Side-chain edits in a minibinder against translation initiation factor 1

The starting design was a 92-residue minibinder that laid its third and fourth helices against translation initiation factor 1 from Fibrobacter. Every structure and binding outcome here came from computation, not from experiment.

Target sequence: MSEPRSTLVFATGVGRIKEEKPKAERPQGDGVVRIQLKRMGGGKMLSVVTGVPLDEDELKELARALKQKCGVGGSVKDFNIEIQGDKRNILKLELEKKGYLVKLSGD

Starting design: SRKRRELLRLMEELVAVLDKLNAGPSRALERRAEEIKRRMGEILGGKPRHARRIDYYVRVYRKPGVDEELKERVRKQAAVFIDNALAEMAAQ

Predicted structure:
Amino acid sequence: MSEPRSTLVFATGVGRIKEEKPKAERPQGDGVVRIQLKRMGGGKMLSVVTGVPLDEDELKELARALKQKCGVGGSVKDFNIEIQGDKRNILKLELEKKGYLVKLSGD
Amino acid sequence: SRKRRELLRLMEELVAVLDKLNAGPSRALERRAEEIKRRMGEILGGKPRHARRIDYYVRVYRKPGVDEELKERVRKQAAVFIDNALAEMAAQ
Repeated sequence: MSEPRSTLVFATGVGRIKEEKPKAERPQGDGVVRIQLKRMGGGKMLSVVTGVPLDEDELKELARALKQKCGVGGSVKDFNIEIQGDKRNILKLELEKKGYLVKLSGD
Repeated sequence: SRKRRELLRLMEELVAVLDKLNAGPSRALERRAEEIKRRMGEILGGKPRHARRIDYYVRVYRKPGVDEELKERVRKQAAVFIDNALAEMAAQ
């Protein structure tokens, strides 16, 4: 294989972008989904769902469904689902309906 | 339904095989577990997401140090999965 520098005229993009954006690797876990509460500034809370054994695209679909059920905003960050407010009980019920093993942290 | 009864029967057989595998390795039982998972997947329409969900329950059930409470929760959640998957199939 030729040296990358010796192919510089080749544009930096084609062969090196070769690797499509790597999907972020899912953290390995024990398969149990956990929901914990995270304090935000100003007295606001987030419910953080961790350990969901899904790839990024599937996780975004799940997050959309959970936000819809909870009636609040939220996002996916680092393979975690963050939902506005303390929605731990609603999230547990919905995730169990979807077939996940769920534990609540703390409390 | 007939599919539900067969899937639940297969699930109980799978659990029995997994309990034996947790107690010690057996290539014959590994093959049997794979046969059961394949059959459940076929009844559920051969969809990759259903196969992944079955694999998920097996992985949790076989977790080192799994206790009886977690095993029972896996059984309950697998039954929920079966009902949901069958409901999806009936809606199509």

The site consisted largely of target loops. Binder helix 3 reached from target Asp30 and Gly31 across to target Pro53 and Glu58, while helix 4 lay along target Glu96 and Lys97. Both helices met the target loop from Gly99 to Leu101, making hydrogen bonds to its backbone. Each variant was compared with the baseline, meaning the best design up to that point.

1. Arg53→Tyr replaced a helix 3 arginine that hydrogen-bonded to the backbone of target Lys98 and both bonded to and rested against target Tyr100. The edit was likely a setback. The variant could not be placed reliably on the target, so its contacts were unknown. A rigid ring may have been unable to reproduce arginine's flexible reach.

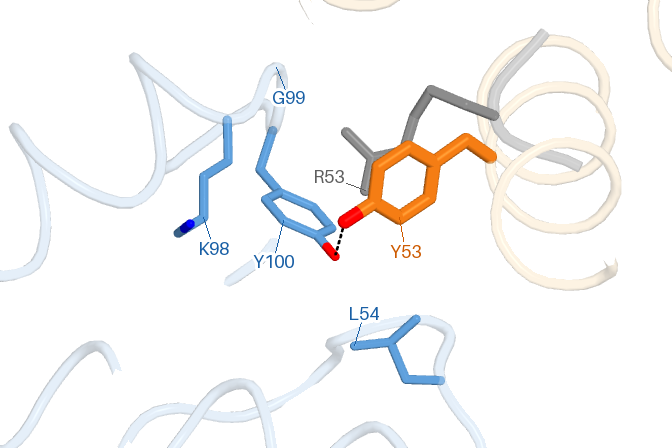
Arg53→Tyr is shown with the old side chain in gray, the new one in orange, and target Leu54, Lys98, Gly99 and Tyr100 in blue. The close-ups each come from a single predicted structure, whose polar contacts are dashed; some don't hold up in repeat predictions, and the text doesn't count them.

2. Val80→Ile enlarged a helix 4 residue that lay against target Lys97. Given this edit, binding was expected to improve, and the variant became the baseline. The isoleucine had no consistent partner, but binder Val60 and Leu70 gained contact with target Leu101, and binder Arg73 formed a salt bridge with target Glu96. The benefit may have come from a small shift in how the binder sat.

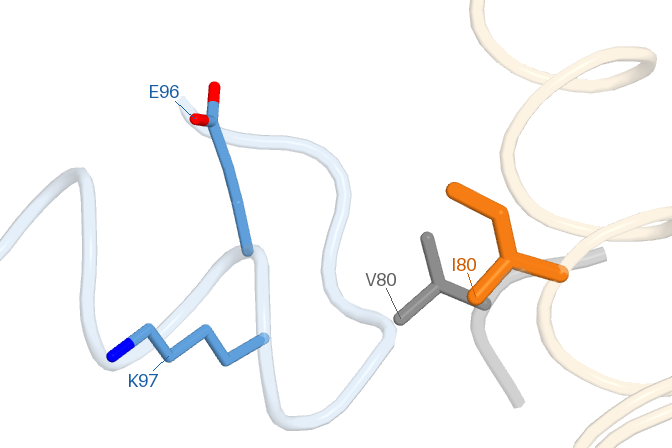
Val80→Ile is shown beside target Glu96 and Lys97.

3. Val60→Ala trimmed a helix 3 side chain that touched target Gly31 and Leu101. This likely made a far tighter binder than the baseline, and the edit was kept. Alanine touched only target Gly31. Binder Tyr56 gained contact with target Val32, binder Arg53 traded target Gly99 for a hydrogen bond to target Tyr100, and binder Tyr57 lost its packing against target Leu101. Alanine suits helices, and its small size probably let this one settle against the target loop.

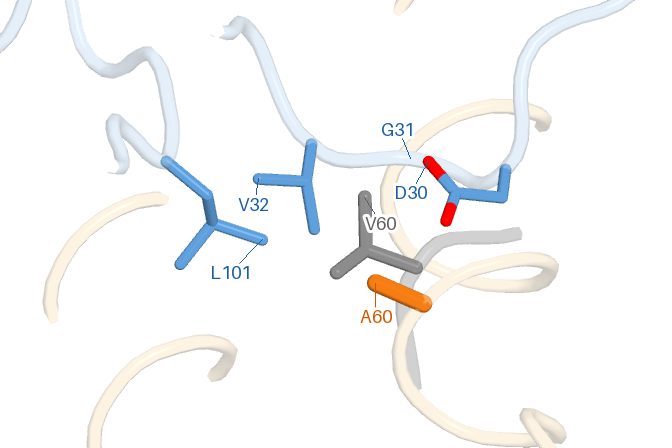
Val60→Ala is shown with target Asp30, Gly31, Val32 and Leu101.

4. Glu88→Ala removed a negative charge from helix 4, at a position with no lasting target contact. Variant and baseline were predicted to bind about equally, so the edit was not kept. Alanine found no partner either, consistent with a position outside the interface.

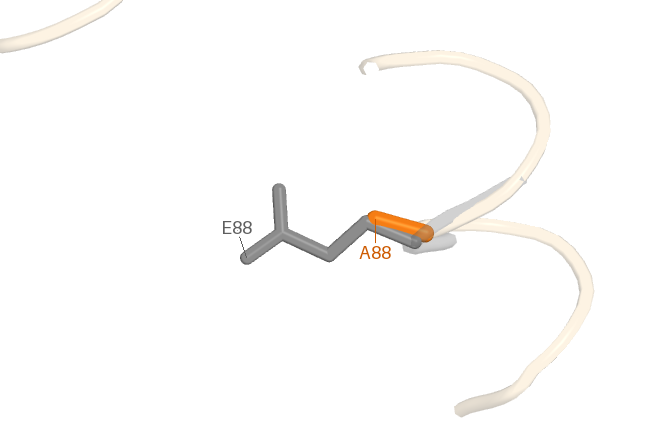
Glu88→Ala is shown with no target residue near enough to draw.

5. Lys63→Pro changed a binder loop residue that lay against target Asp30 and formed a salt bridge with it, near the like charge of target Arg34. The predicted change in binding was a large decrease. Proline made no stable contact, and binder Arg59 lost a hydrogen bond to target Gln28. Losing the salt bridge probably mattered, although proline's restricted backbone could also have altered the loop.

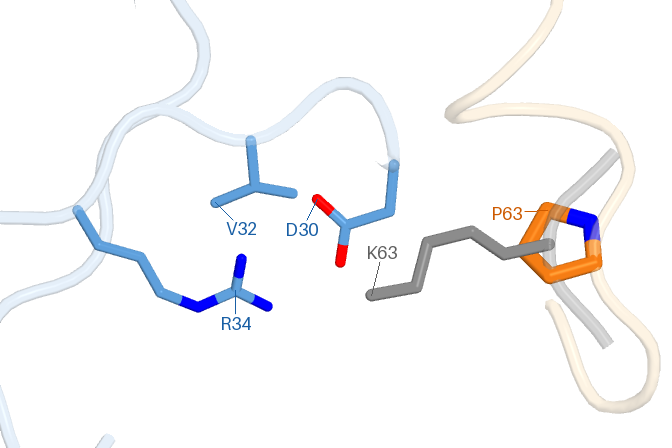
Lys63→Pro is shown near target Asp30, Val32 and Arg34.

6. Tyr56→Ala removed a helix 3 side chain that hydrogen-bonded to the backbone of target Gly31 and Val33 and touched both, along with target Val32, Pro53 and Tyr100. The edit was likely an improvement, and it was carried forward. Alanine retained only target Pro53. However, binder Arg52 now also rested on that proline, binder Tyr57 regained target Leu101, and binder Arg59 bonded to the backbone of target Gly29. Despite its contacts, the bulky ring may have held its neighbours away from the target.

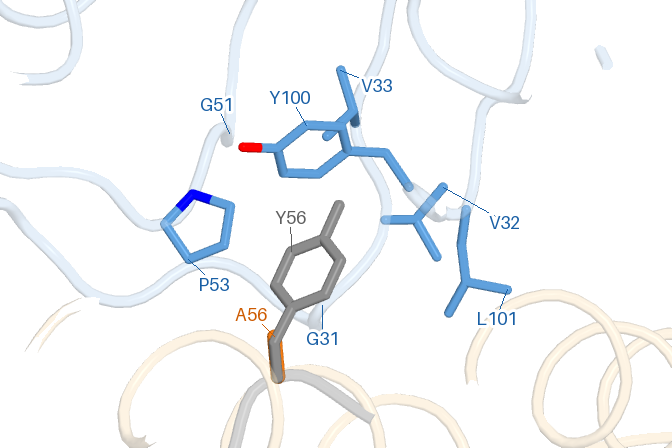
Tyr56→Ala is shown among target Gly31, Val32, Val33, Pro53 and Tyr100.

7. Tyr57→Trp enlarged a helix 3 residue that hydrogen-bonded to the backbone of target Gly99 and leaned on target Leu101. Given this edit, the expected binding was greatly diminished. Tryptophan held no steady contact, and target Leu101 lost binder Val74 while gaining binder Leu70. The wider ring, lacking a hydroxyl, probably could not match tyrosine's fit.

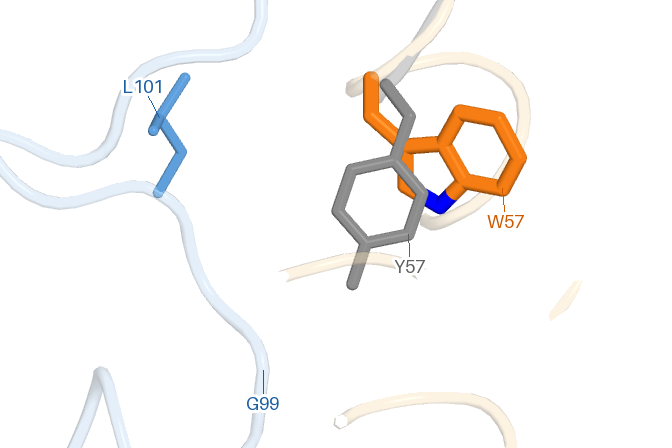
Tyr57→Trp is shown beside target Gly99 and Leu101.

8. Phe81→Gln put a polar side chain in place of a helix 4 ring that only grazed target Lys98 and Gly99. This likely made a much looser binder than the baseline. Glutamine grazed the same residues, and binder Arg52 lost its packing against target Pro53. These contacts hardly explained so large an effect; the ring may have supported the binder's own fold.

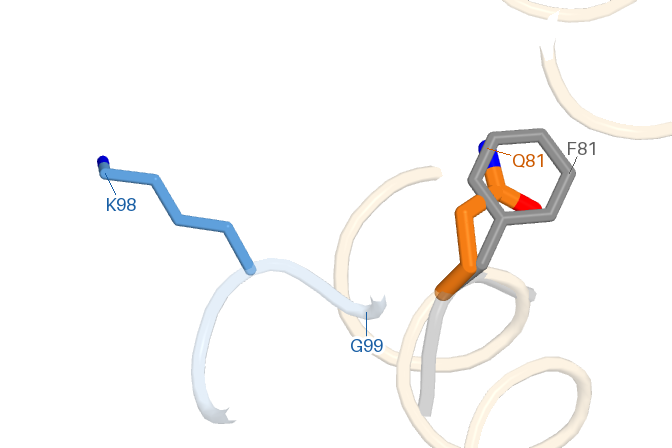
Phe81→Gln is shown near target Lys98 and Gly99.

9. Arg59→Ala shortened a helix 3 residue that touched target Gln28 and hydrogen-bonded to the backbone of target Gly29. Set against the baseline, the variant was predicted to bind about the same, and arginine stayed. Alanine rested on target Asp30 instead, which may have offset the lost contacts.

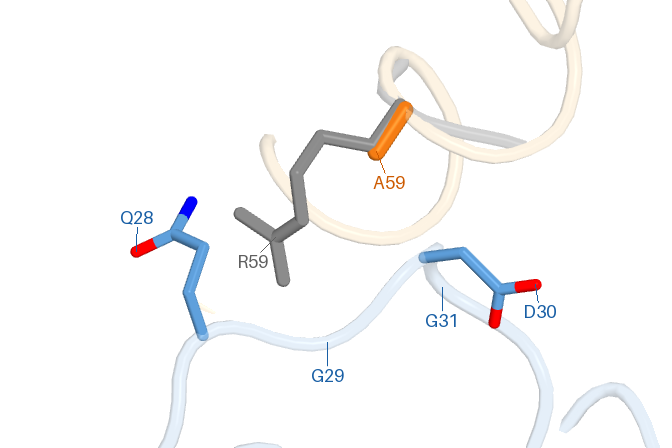
Arg59→Ala is shown along target Gln28, Gly29, Asp30 and Gly31.

10. Arg52→Met replaced a helix 3 arginine that formed salt bridges with target Asp55 and Glu58, lay against target Pro53 and bonded to its backbone. The computed change in binding was negligible, and the baseline stood. Methionine lay against target Arg26, Pro53 and Leu54, while binder Lys63 came near the like charge of target Lys103. The salt bridges apparently added little overall, as is common when water competes for surface charges.

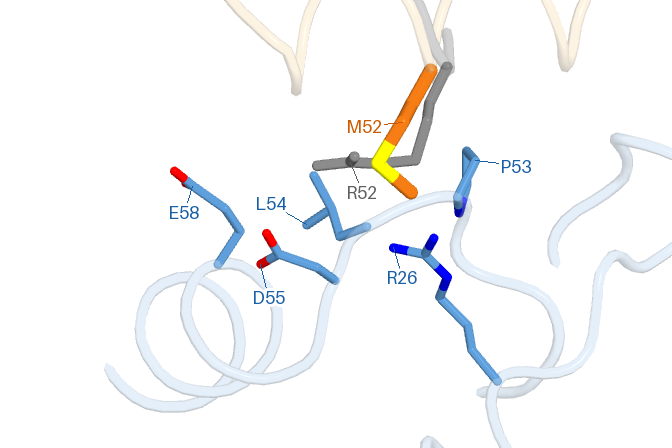
Arg52→Met is shown with target Arg26, Pro53, Leu54, Asp55 and Glu58.

11. Tyr57→Glu substituted an acid for the tyrosine that bonded to the backbone of target Gly99 and touched target Leu101. The edit was likely a major setback. No dependable binding arrangement emerged. Charged glutamate cannot donate a hydrogen bond to a backbone carbonyl and is a poor partner for leucine, so it plausibly failed in both roles.

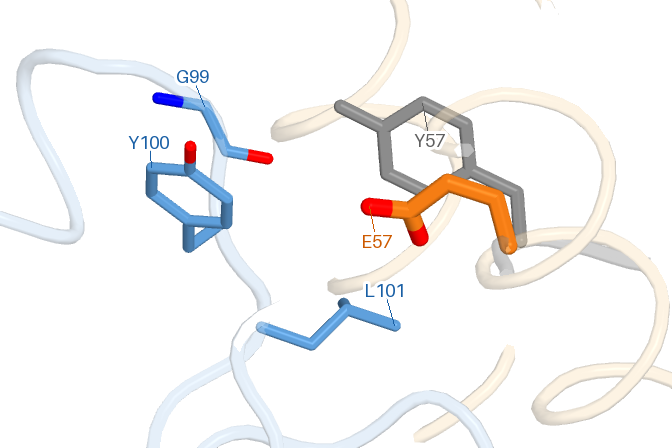
Tyr57→Glu is shown laid onto the baseline's pose, with target Gly99, Tyr100 and Leu101.

12. Arg73→Ala removed a helix 4 charge that paired with target Glu96 but also sat near the positive target Lys92. Given this edit, binding was expected to be essentially unaltered, and it was not adopted. Alanine only brushed target Leu101. The lost attraction and the relieved repulsion may have roughly cancelled.

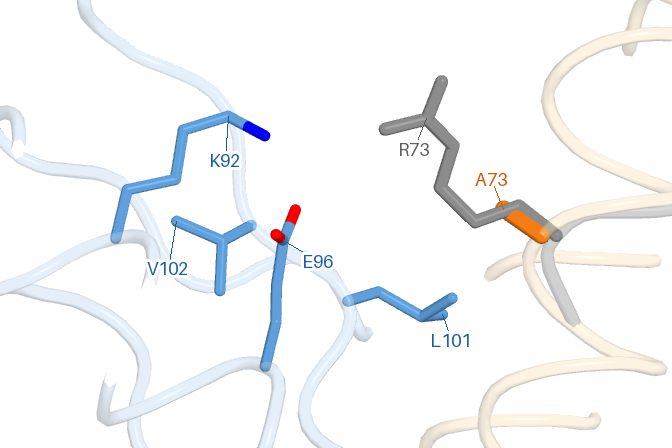
Arg73→Ala is shown with target Lys92, Glu96, Leu101 and Val102.

13. Val74→Ile added a carbon to a helix 4 side chain resting on target Leu101. This likely left the binder neither tighter nor looser, and valine was retained. Isoleucine met the same leucine, suggesting that there was room for the extra bulk but little to gain from it.

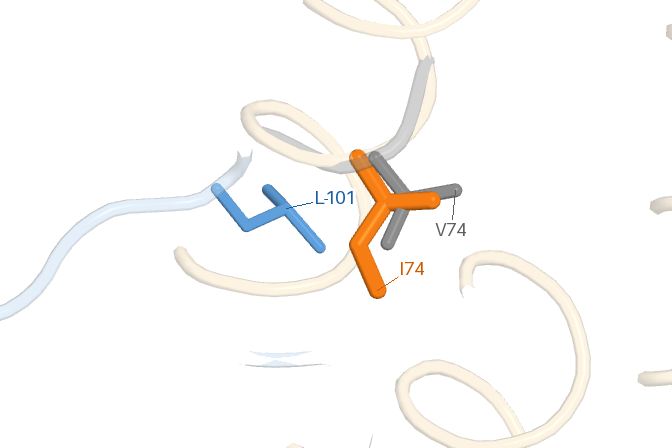
Val74→Ile is shown beside target Leu101.

14. Arg52→Ala cut back the arginine that engaged target Pro53 and paired with target Asp55 and Glu58. The variant was predicted to bind about as well as the baseline, which remained in place. Alanine made only glancing contact with target Arg26 and Pro53. Together with the methionine result, this suggested that neither charge nor length was needed here.

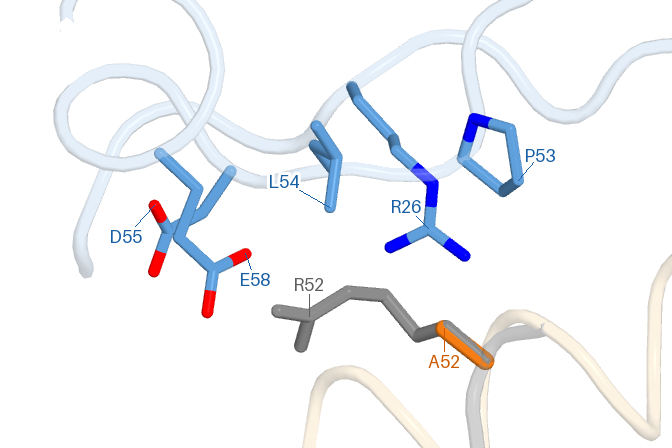
Arg52→Ala is shown with target Arg26, Pro53, Leu54, Asp55 and Glu58.

15. Ala60→Gly removed the methyl group from a residue that touched target Gly31 and shared a backbone-to-backbone hydrogen bond with target Asp30. The modelled change in binding was a steep decrease. The hydrogen bond survived, but the contact with target Gly31 disappeared, as did the packing of binder Lys63 against target Asp30. Valine had apparently been too large, whereas glycine probably left a gap and made the helix less stable.

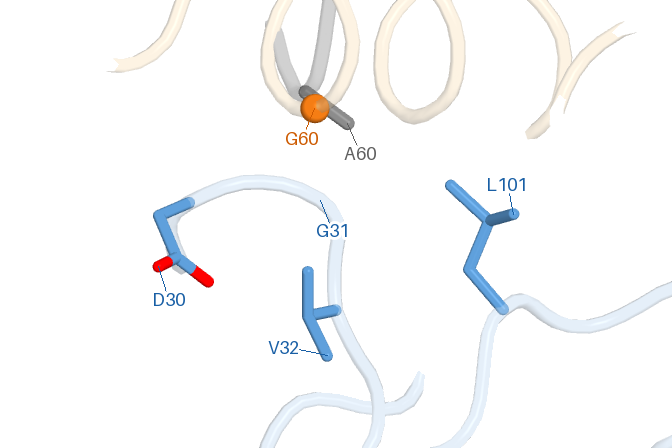
Ala60→Gly is shown with target Asp30, Gly31, Val32 and Leu101.

16. Gln77→Tyr changed a helix 4 residue that hydrogen-bonded to the backbone of target Glu96 and Tyr100 and lay across target Gly99, Tyr100 and Leu101. The edit was likely a wash and was not kept. The ring lost those hydrogen bonds but rested on target Glu96, Gly99 and Leu101, so its broad surface may have compensated.

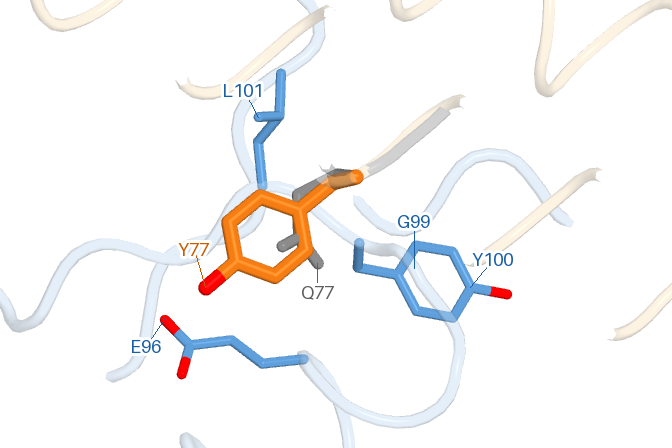
Gln77→Tyr is shown among target Glu96, Gly99, Tyr100 and Leu101.

17. Ile80→Gln placed an amide where the baseline's isoleucine had come to rest on target Gly99. Given this edit, binding was expected to diminish. Glutamine touched the same glycine, so the contacts did not explain the loss. A nonpolar side chain may have been easier to shield from water there.

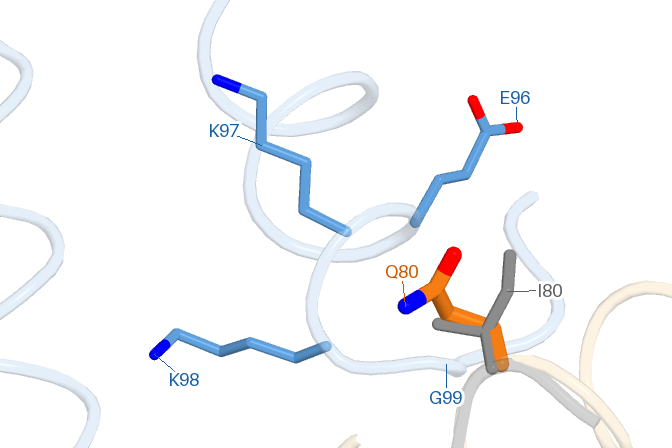
Ile80→Gln is shown near target Glu96, Lys97, Lys98 and Gly99.

18. Tyr57→His put a smaller ring where tyrosine bonded to the backbone of target Gly99 and leaned on target Leu101. This likely made a looser binder than the baseline. Histidine kept the hydrogen bond but lost the leucine contact. Binder Arg53 gained a bond to the backbone of target Gly99, and binder Arg73 lost its salt bridge with target Glu96. Preserving one of tyrosine's roles may explain why histidine cost less than tryptophan or glutamate.

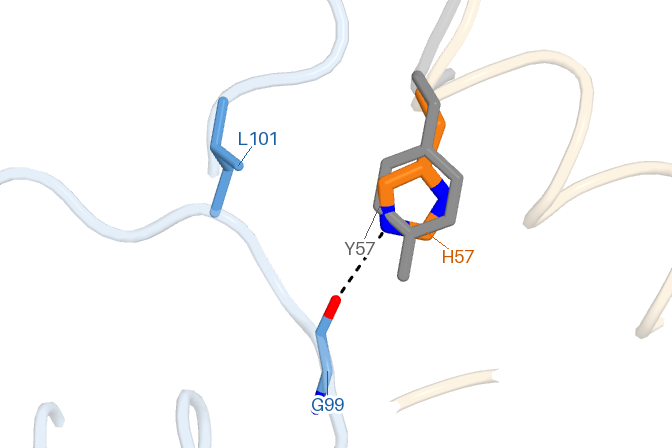
Tyr57→His is shown beside target Gly99 and Leu101.

19. Arg59→Lys kept the positive charge at the position that touched target Gln28 and bonded to the backbone of target Gly29. Variant and baseline were predicted to bind much alike, and the edit was not adopted. Lysine merely skimmed target Gly29, Asp30 and Gly31. As with alanine, the arginine's contacts appeared dispensable.

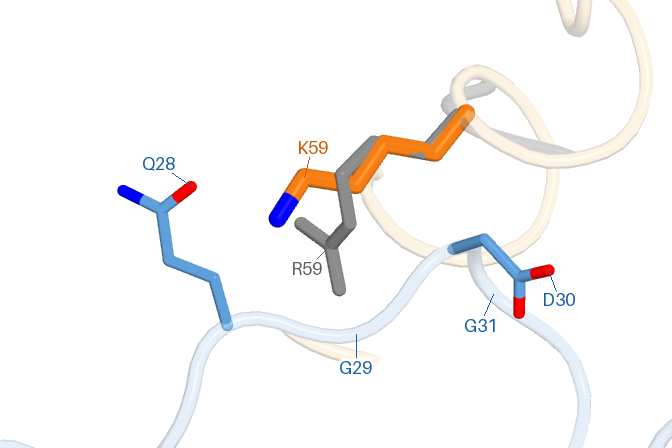
Arg59→Lys is shown along target Gln28, Gly29, Asp30 and Gly31.

The best design overall combined Val80→Ile, Val60→Ala and Tyr56→Ala. It was predicted to bind far better than the starting design, and its interface was modelled with confidence.

Final design: SRKRRELLRLMEELVAVLDKLNAGPSRALERRAEEIKRRMGEILGGKPRHARRIDAYVRAYRKPGVDEELKERVRKQAAIFIDNALAEMAAQ

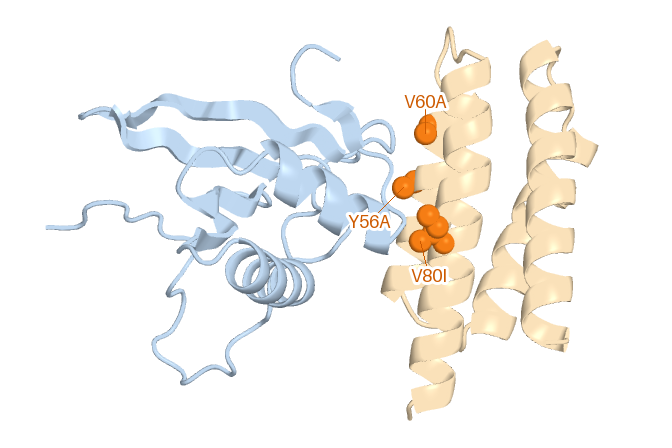
The final complex is shown with the target in pale blue, the binder in pale orange, and the side chains that differ from the start as orange spheres.

For this target, the predictions favored small side chains where helix 3 faced target Gly31 and Pro53. Alanine did better than tyrosine at binder position 56, and better than valine or glycine at 60. They also favored binder Tyr57, which joined a hydrogen bond to the backbone of target Gly99 with packing against target Leu101, as well as binder Arg53 beside target Lys98 and Tyr100, and binder Lys63 opposite target Asp30. On helix 4, the preference was for the nonpolar Ile80 and Phe81, although their direct contacts were modest.

Binder positions 52, 59, 73, 74, 77 and 88 tolerated the substitutions tried, even where salt bridges or hydrogen bonds were lost. The predictions argued against tyrosine at binder position 53, tryptophan, glutamate or histidine at 57, proline at 63, and glutamine at 80 or 81. Above all, they favored a close fit of helix 3 to the target's loops, with the side chains at 53, 57 and 63 preserved.